# Changing a minibinder against a universal stress protein

The target is a universal stress protein from the FCB group.

Target sequence: MAYKKILIAVDSSEYSMKAAKKGLELAHQLGAKAALLFVIEKSKAFGNVDAGITHEQALIVLKKEAEQTLDELAEMYNGNELMKFMPEGNPEEDILKNAQNWKANLLVLGTHGRTGLKHLLMGSVAERVMRHSDIPVMMVS

Starting binder: MPEKARIVLEALMKIALQEEERRHVELFVEEEGGKRIAYTFFIKKLEDGLTLDVEVEVEEVPN

The two are predicted to dock like this:
């Protein structure tokens, strides 16, 4: 069996949800364990003093968005085992770190449009993960 | 095509047959022997099957 643990990186975007659905089905077809990873970027938790929104309140909203996204995907999964990770940090660093720590042997990411190596968006999270991963990467478009 | 890539491709083809979407474009990237190998799978669903086209790109991985 070539693939035992498949880590699927997600955010709330439509293309990411499409990629995650395909990654979950791939895990089911291969009999692999699946994990969903949503990296919560604390730097995006903007407070607004004029609106009475603190940084902490904005962070709670981001965490709730991550939780809702993972729960929606988990409801459509037909496999036996699904792990969920919601680390706070940087997407590239935390995708690679969690893949290593969980010992994933395949990463699944979403990307825009058709891709080949020369057509990947330079500097994107997906491109940076692909270039630094020591395990195979599947990118769904 | 190496066995690891073939296993993924075969699973993707089965998924494509089950889904309503007709076109599937997937990029599978692995490293072997200091080279990065990228397979782009173009899977198109037909009424009674599918067509497959595969493009392969290879680049050297520094260090």
């Amino acid at each position: 069996m070539a693939y035992k643990k498949i880590l699927i990186a997600v955010d709330s975007s439509e293309y990411s949800m499409k990629a995650a659905k395909k990654g979950l089905e791939l895990a089911h077809q291969l009999g692999a364990k699946a994990a969903l990873l949503f990296v919560i970027e604390k730097s995006k938790a903007f407070g607004n003093v004029d609106a009475g929104i603190t940084h902490e309140q904005a962070l709670i909203v981001l965490k709730k968005e991550a939780e809702q996204t993972l729960d929606e995907l988990a409801e459509m999964y037909n496999g036996n085992e699904l792990m969920k990770f919601m680390p706070e940090g940087n997407p590239e660093e935390d995708i690679l770190k969690n893949a290593q720590n969980w010992k994933a042997n395949l990463l699944v990411l979403g990307t825009h449009g058709r891709t080949g190596l020369k057509h990947l968006l330079m500097g994107s999270v997906a491109e940076r993960v692909m270039r630094h991963s020591d395990i195979p990467v599947m990118m769904v478009s | 095509m190496p066995e690891k890539a073939r296993i993924v491709l075969e699973a993707l083809m089965k998924i494509a047959l089950q889904e309503e979407e007709r076109r599937h474009v997937e990029l599978f990237v692995e490293e072997e022997g200091g080279k990065r190998i990228a397979y782009t799978f173009f899977i198109k669903k037909l009424e009674d099957g599918l067509t497959l086209d595969v493009e392969v790109e290879v680049e050297e991985v520094p260090n």

All structures and binding effects described here come from computation, with no measurement behind them.

## Trial 1

If Leu27→Phe were made in the binder, binding is predicted to improve. On the binder's first strand, position 27 keeps its backbone hydrogen bond with target Met139. The ring trades target Leu120 for Thr111 and Leu117, perhaps filling the space more completely. This design becomes the incumbent, the best so far and the base for further changes.

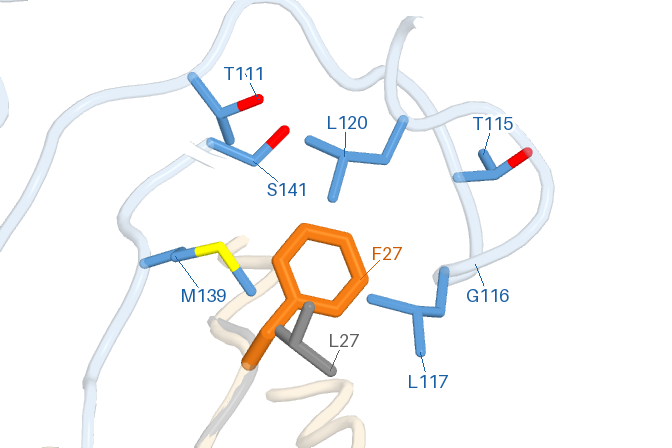
Leu27→Phe, with the old side chain in gray, the new in orange, and target residues including Thr111, Leu117 and Met139 in blue. The close-ups each come from a single predicted structure, whose polar contacts are dashed; only those that persist from model to model count as bonds in the text.

## Trial 2

Lys4→Phe/Val8→Ile vs. the incumbent: predicted to be far weaker. Both new helix residues touch target Tyr3, but the backbone hydrogen bond from position 4 disappears, and binder Ile7 and Phe28 lose Tyr3 too. Binder Val25 also loses its pairing with target Ser141. Added bulk may unseat the helix, though either change could be responsible.

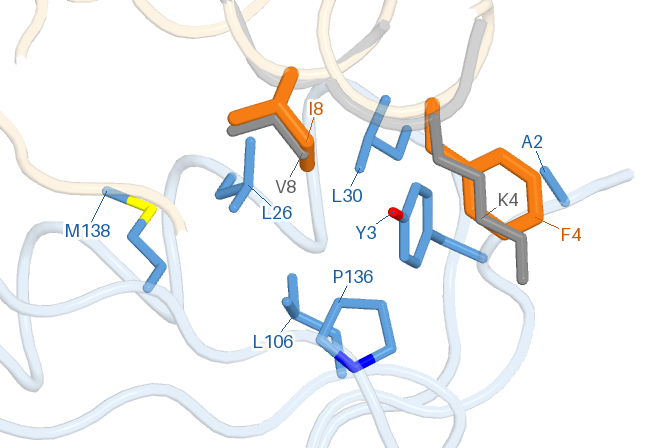
Lys4→Phe/Val8→Ile near target Tyr3 and Pro136.

## Trial 3

Here Arg36→Gly/Ala38→Lys sharply lowers predicted binding. On the binder's second strand, Arg36 had hydrogen-bonded to the backbone of target Met130, Arg131 and Ser133, while Ala38 grazed target Leu117. The variant cannot be placed reliably, so no new contacts explain the drop.

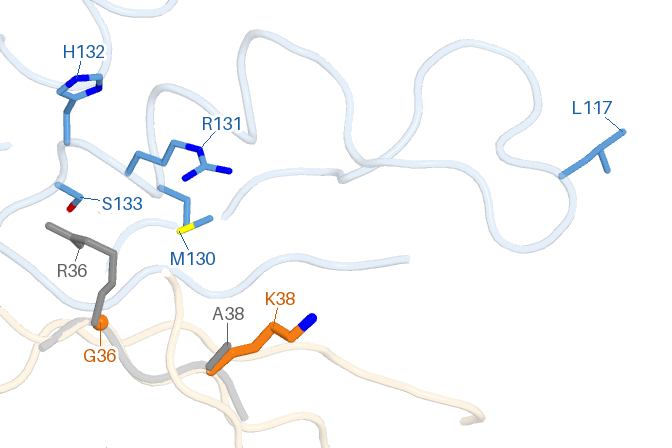
Arg36→Gly/Ala38→Lys with target Leu117, Met130 and Arg131.

## Trial 4

Under Ala5→Ser/Val61→Thr, modelled affinity moves steeply downward. Binder Ala5, in the helix, had brushed target Tyr3, and loop residue Val61 had rested against target Met130. Both changes add hydroxyls near nonpolar surfaces, a possible cost, but no trustworthy bound structure emerges to support this.

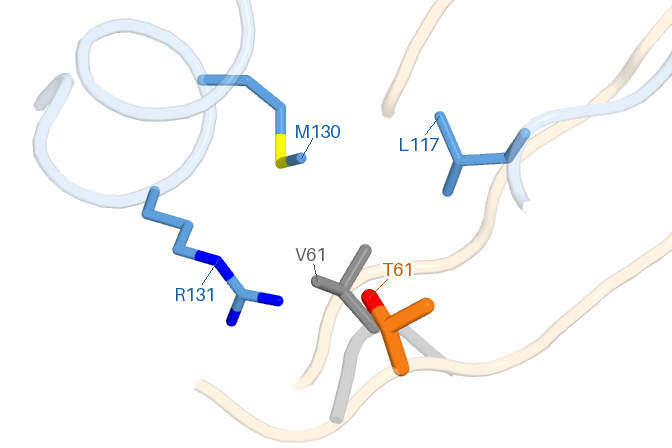
Val61→Thr laid onto the earlier design's pose, near target Leu117, Met130 and Arg131.

## Trial 5

The computed verdict on Lys14→Leu is reduced binding. The leucine, on the binder's helix, sits against target Gln29, which lysine only skimmed. That closer contact does not explain the loss, and Lys14 stays.

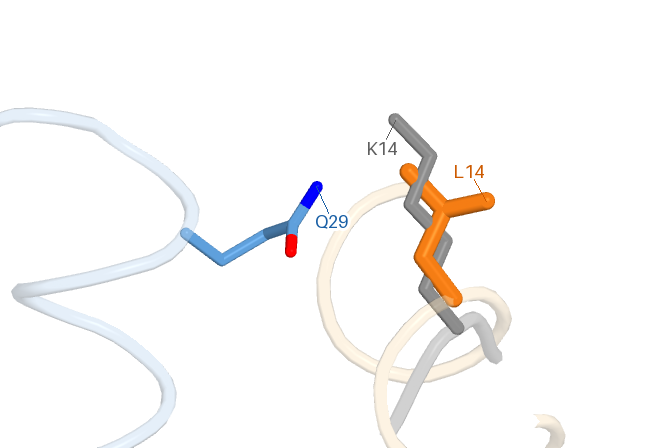
Lys14→Leu beside target Gln29.

## Trial 6

As a result of Ala11→Arg, expected affinity decreases greatly. The alanine's methyl group had met target Leu30 from the binder's helix. A long, charged side chain probably fits poorly there, although the variant's placement is too uncertain to show it.

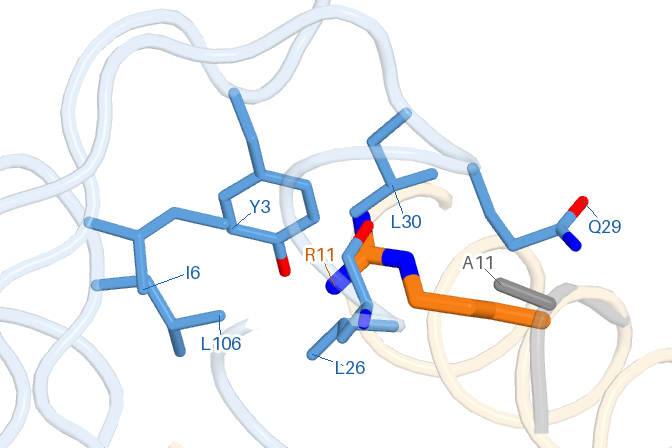
Ala11→Arg laid onto the earlier design's pose, among target Leu26, Gln29 and Leu30.

## Trial 7

If Gln18→Leu/Glu59→Leu were made, binding would be expected to suffer. Helix position 18 remains at the fringe of target Glu25 and Gln29, while position 59, on the third strand, shifts from target Leu117 to Met130. The leucines may bury too little surface to be useful, but their effects cannot be separated.

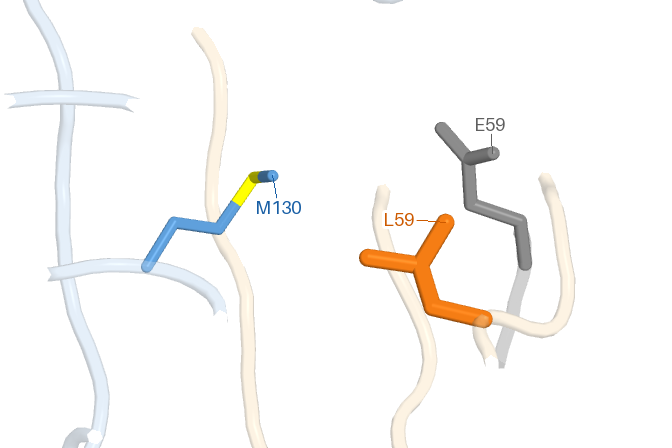
Glu59→Leu near target Met130, with the old binder laid onto the new pose.

## Trial 8

Leu12→Ala vs. the incumbent: about equivalent in predicted binding. The shorter helix residue gives up target Lys22 and scarcely reaches Met138. Binder Val8 and Glu26 now contact that methionine, which may compensate. Ties leave the incumbent in place, so Leu12 stays.

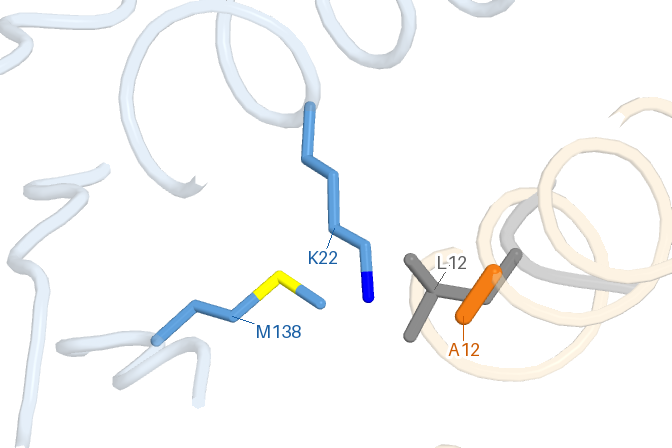
Leu12→Ala with target Lys22 and Met138.

## Trial 9

Here Phe28→Ile keeps modelled binding roughly steady. This first-strand position retains target Pro136 and exchanges Tyr3 for Met138. The patch apparently accepts a branched hydrophobic side chain about as well as a ring.

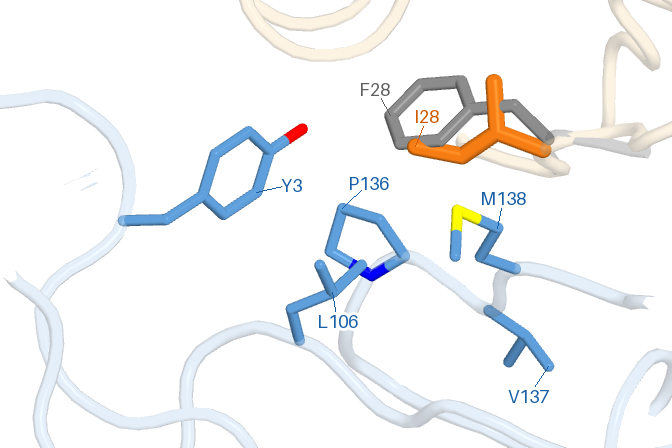
Phe28→Ile among target Tyr3, Pro136 and Met138.

## Trial 10

Under Val61→Trp, predicted affinity moves downward. From the binder's terminal loop, tryptophan reaches target Leu117 and Met122 as well as Met130. However, binder Val25 loses its backbone pairing with target Ser141, and binder Arg36 stops packing against target Arg131. Making room for the ring may cost more than it gains.

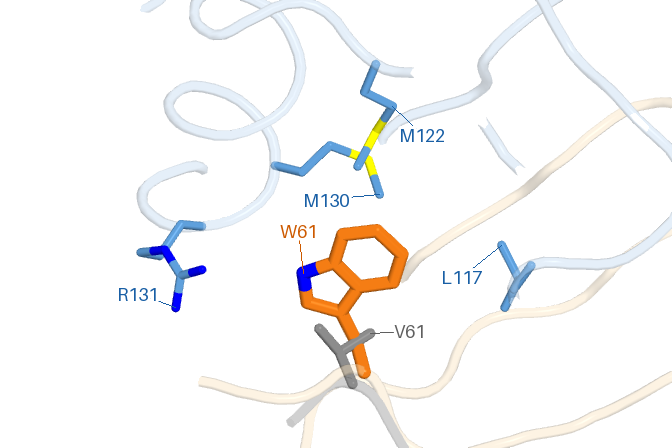
Val61→Trp near target Leu117, Met122 and Met130.

## Trial 11

The verdict on Glu26→Tyr/Phe27→Ile is improved predicted binding. On the first strand, position 26 exchanges a salt bridge with target Lys22 for packing against Lys22, Met138 and Val140, a largely nonpolar surface that plausibly suits a ring. Binder Ile27 loses target Thr111 and Leu117 but keeps Gly116 and the backbone bond to Met139.

Meanwhile, binder Glu21 picks up a salt bridge to target Lys22. Neither change is tested alone, so the credit belongs to the pair, and both enter the incumbent.

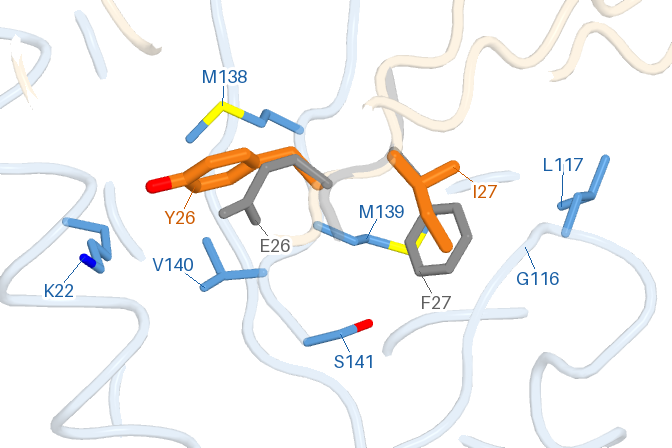
Glu26→Tyr/Phe27→Ile with target Lys22, Gly116 and Met138 through Val140.

## Trial 12

As a result of Arg23→Glu, computed affinity essentially holds. Neither residue, at the start of the binder's first strand, makes lasting contact with the target, which probably explains why reversing the charge matters so little.

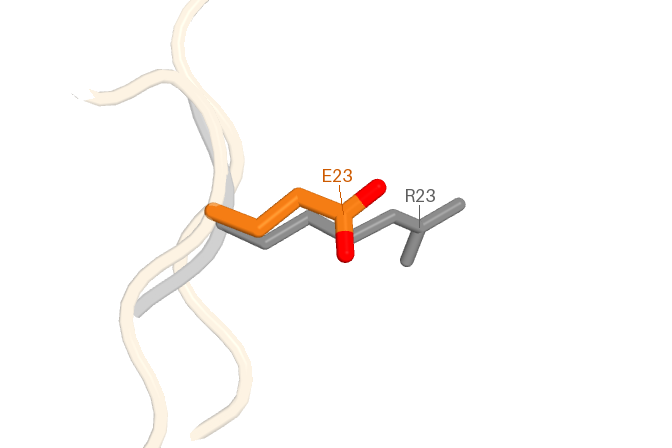
Arg23→Glu, with no target residue near enough to draw.

## Trial 13

If Glu19→Leu were made, predicted binding would be largely untouched. The binder's loop loses a salt bridge to target Lys22, but binder Tyr26 gains a hydrogen bond to it. With several partners available, that lysine seems able to spare one.

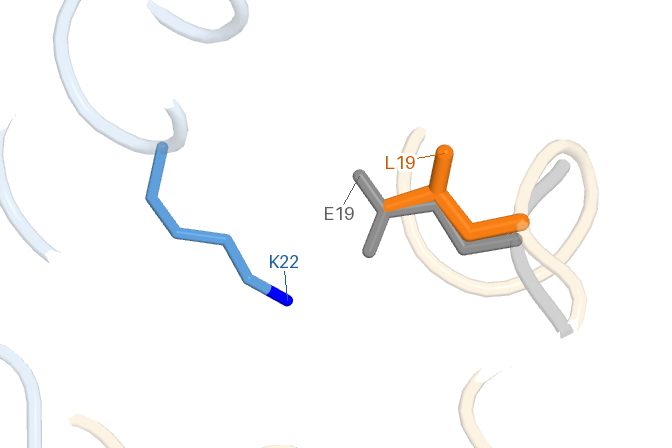
Glu19→Leu beside target Lys22.

## Trial 14

Ile15→Met vs. the incumbent: modelled binding is about equivalent. Methionine keeps the binder helix against target Glu25, Leu26 and Gln29 and also reaches Lys22. The cost of ordering a more flexible side chain may offset the added contact.

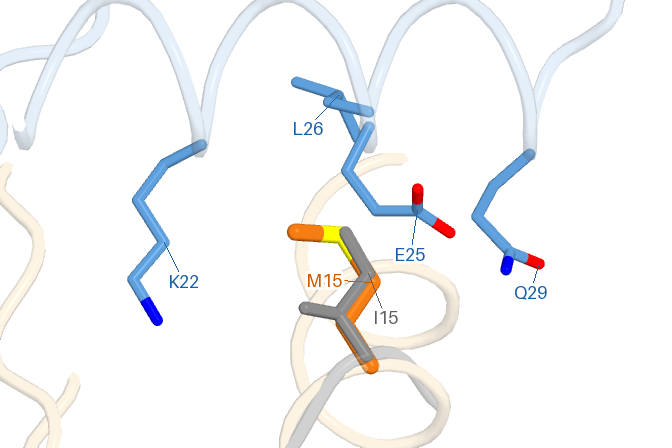
Ile15→Met with target Lys22, Glu25, Leu26 and Gln29.

## Trial 15

Here Arg36→Gly keeps expected binding about level, although this second-strand position loses its contacts with target Met130 and Arg131. That casts suspicion on Ala38→Lys in trial 3, which would put a charge near target Leu117. The inference is tentative, since the incumbent has changed in between.

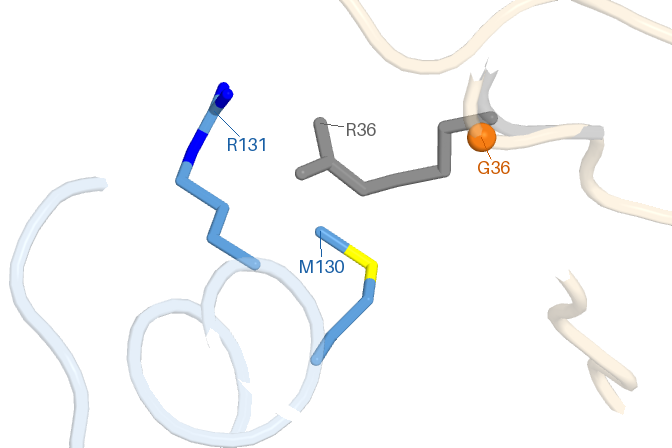
Arg36→Gly near target Met130 and Arg131.

## Trial 16

Under Lys4→Thr/Ile27→Val, predicted affinity hardly moves. Binder Thr4 keeps the backbone hydrogen bond to target Tyr3 and packs against Met1. Binder Val27 loses target Gly116 but stays paired with Met139. The preserved backbone bonds may be why smaller side chains suffice.

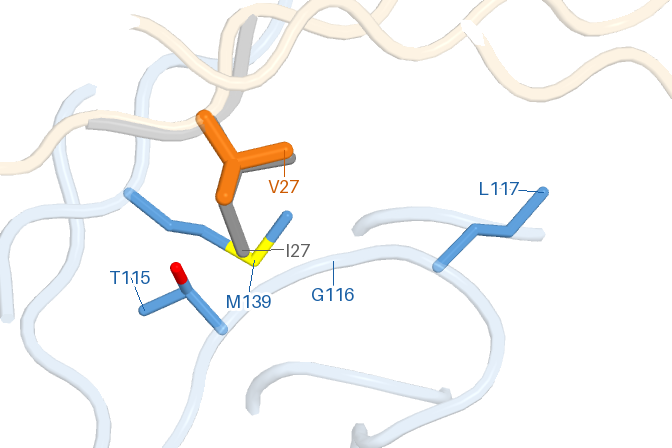
Ile27→Val near target Gly116 and Met139.

## Trial 17

The modelled verdict on Ala11→Lys/Tyr26→Trp is reduced binding. Tryptophan meets the same target residues as tyrosine. Binder Lys11 touches target Leu30 and hydrogen-bonds to the Gln29 backbone, but target Tyr3 loses its bond to binder Lys4 and its contact with Ile7. Given trial 6, a long residue at 11 may displace the helix, though tryptophan could contribute.

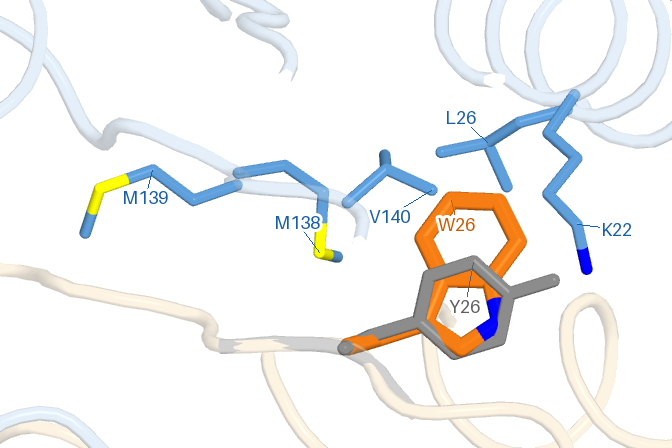
Tyr26→Trp among target Lys22, Met138 and Val140.

## Trial 18

As a result of Glu31→Arg/Arg36→Phe, computed affinity more or less holds. Binder Arg31, on the first strand, forms a salt bridge with target Asp134. Binder Phe36 lies against target Arg131 without the former hydrogen bond or like-charge pairing. These effects may cancel, or each may be small.

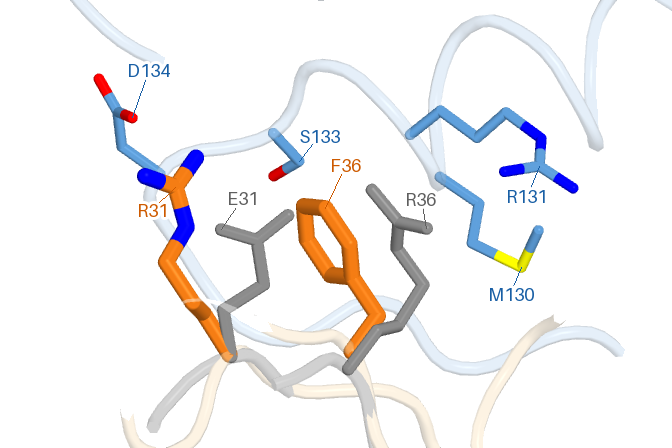
Glu31→Arg/Arg36→Phe near target Arg131 and Asp134.

## Trial 19

If Val8→Gln/Tyr26→Phe were made, predicted binding would be severely compromised. Binder Gln8 hydrogen-bonds to target Tyr3, which loses its bond to binder Lys4 and its packing with Ile7. Binder Phe26 no longer reaches target Met138, and the salt bridge from binder Glu19 to target Lys22 goes. The resemblance to trial 2 suggests that position 8 is sensitive, but neither trial isolates it.

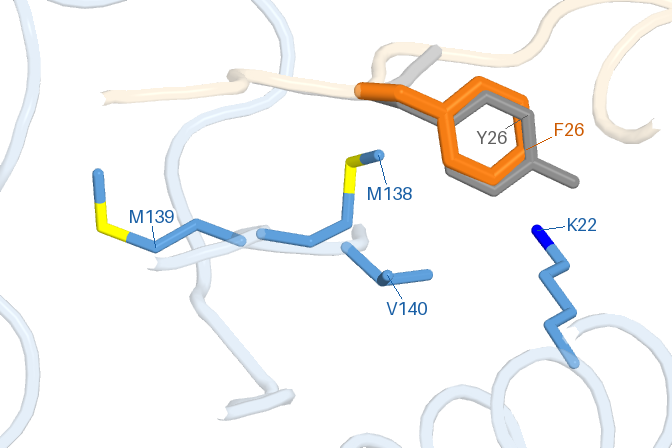
Tyr26→Phe with target Lys22, Met138 and Val140.

## The final design

The best design is the incumbent from trial 11. It differs from the start by Glu26→Tyr/Leu27→Ile and is predicted to bind better, with a confidently modelled interface.

Final binder: MPEKARIVLEALMKIALQEEERRHVYIFVEEEGGKRIAYTFFIKKLEDGLTLDVEVEVEEVPN

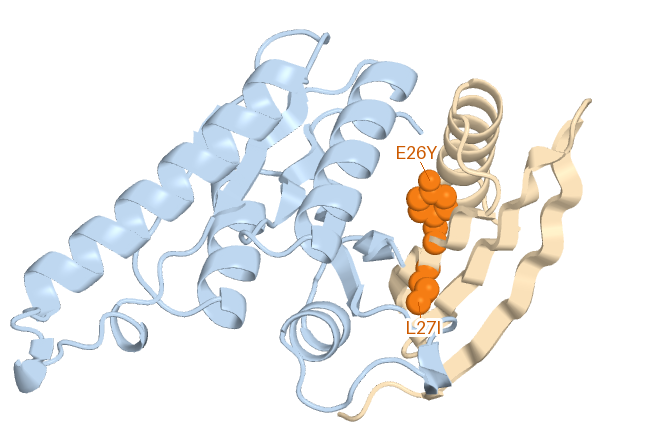
The whole final complex, with the target in pale blue, the binder in pale orange and the side chains that differ from the start as orange spheres.

## What this target wants from a binder

The predictions favor a binder strand whose positions 25, 27 and 29 pair with the backbone of target Ser141, Met139 and Val137. Along it they favor largely hydrophobic side chains: tyrosine at 26 together with isoleucine, or possibly valine, at 27, and phenylalanine or isoleucine at 28.

On the binder's helix, they favor keeping the backbone of position 4, Ile7 and Val8 around target Tyr3, a small alanine at 11 against target Leu30, and isoleucine or methionine at 15. The side chains of binder Leu12, Glu19, Arg23 and Arg36 each appear replaceable.

The predictions argue against long, charged residues at binder position 11, leucine at 14 and tryptophan at 61. Paired changes also suggest caution with larger residues at 8, lysine at 38, hydroxyls at 5 and 61, and leucines at 18 and 59. Variants that lose the backbone bonds to target Tyr3 or Ser141 are predicted to bind worse even when they add contacts elsewhere.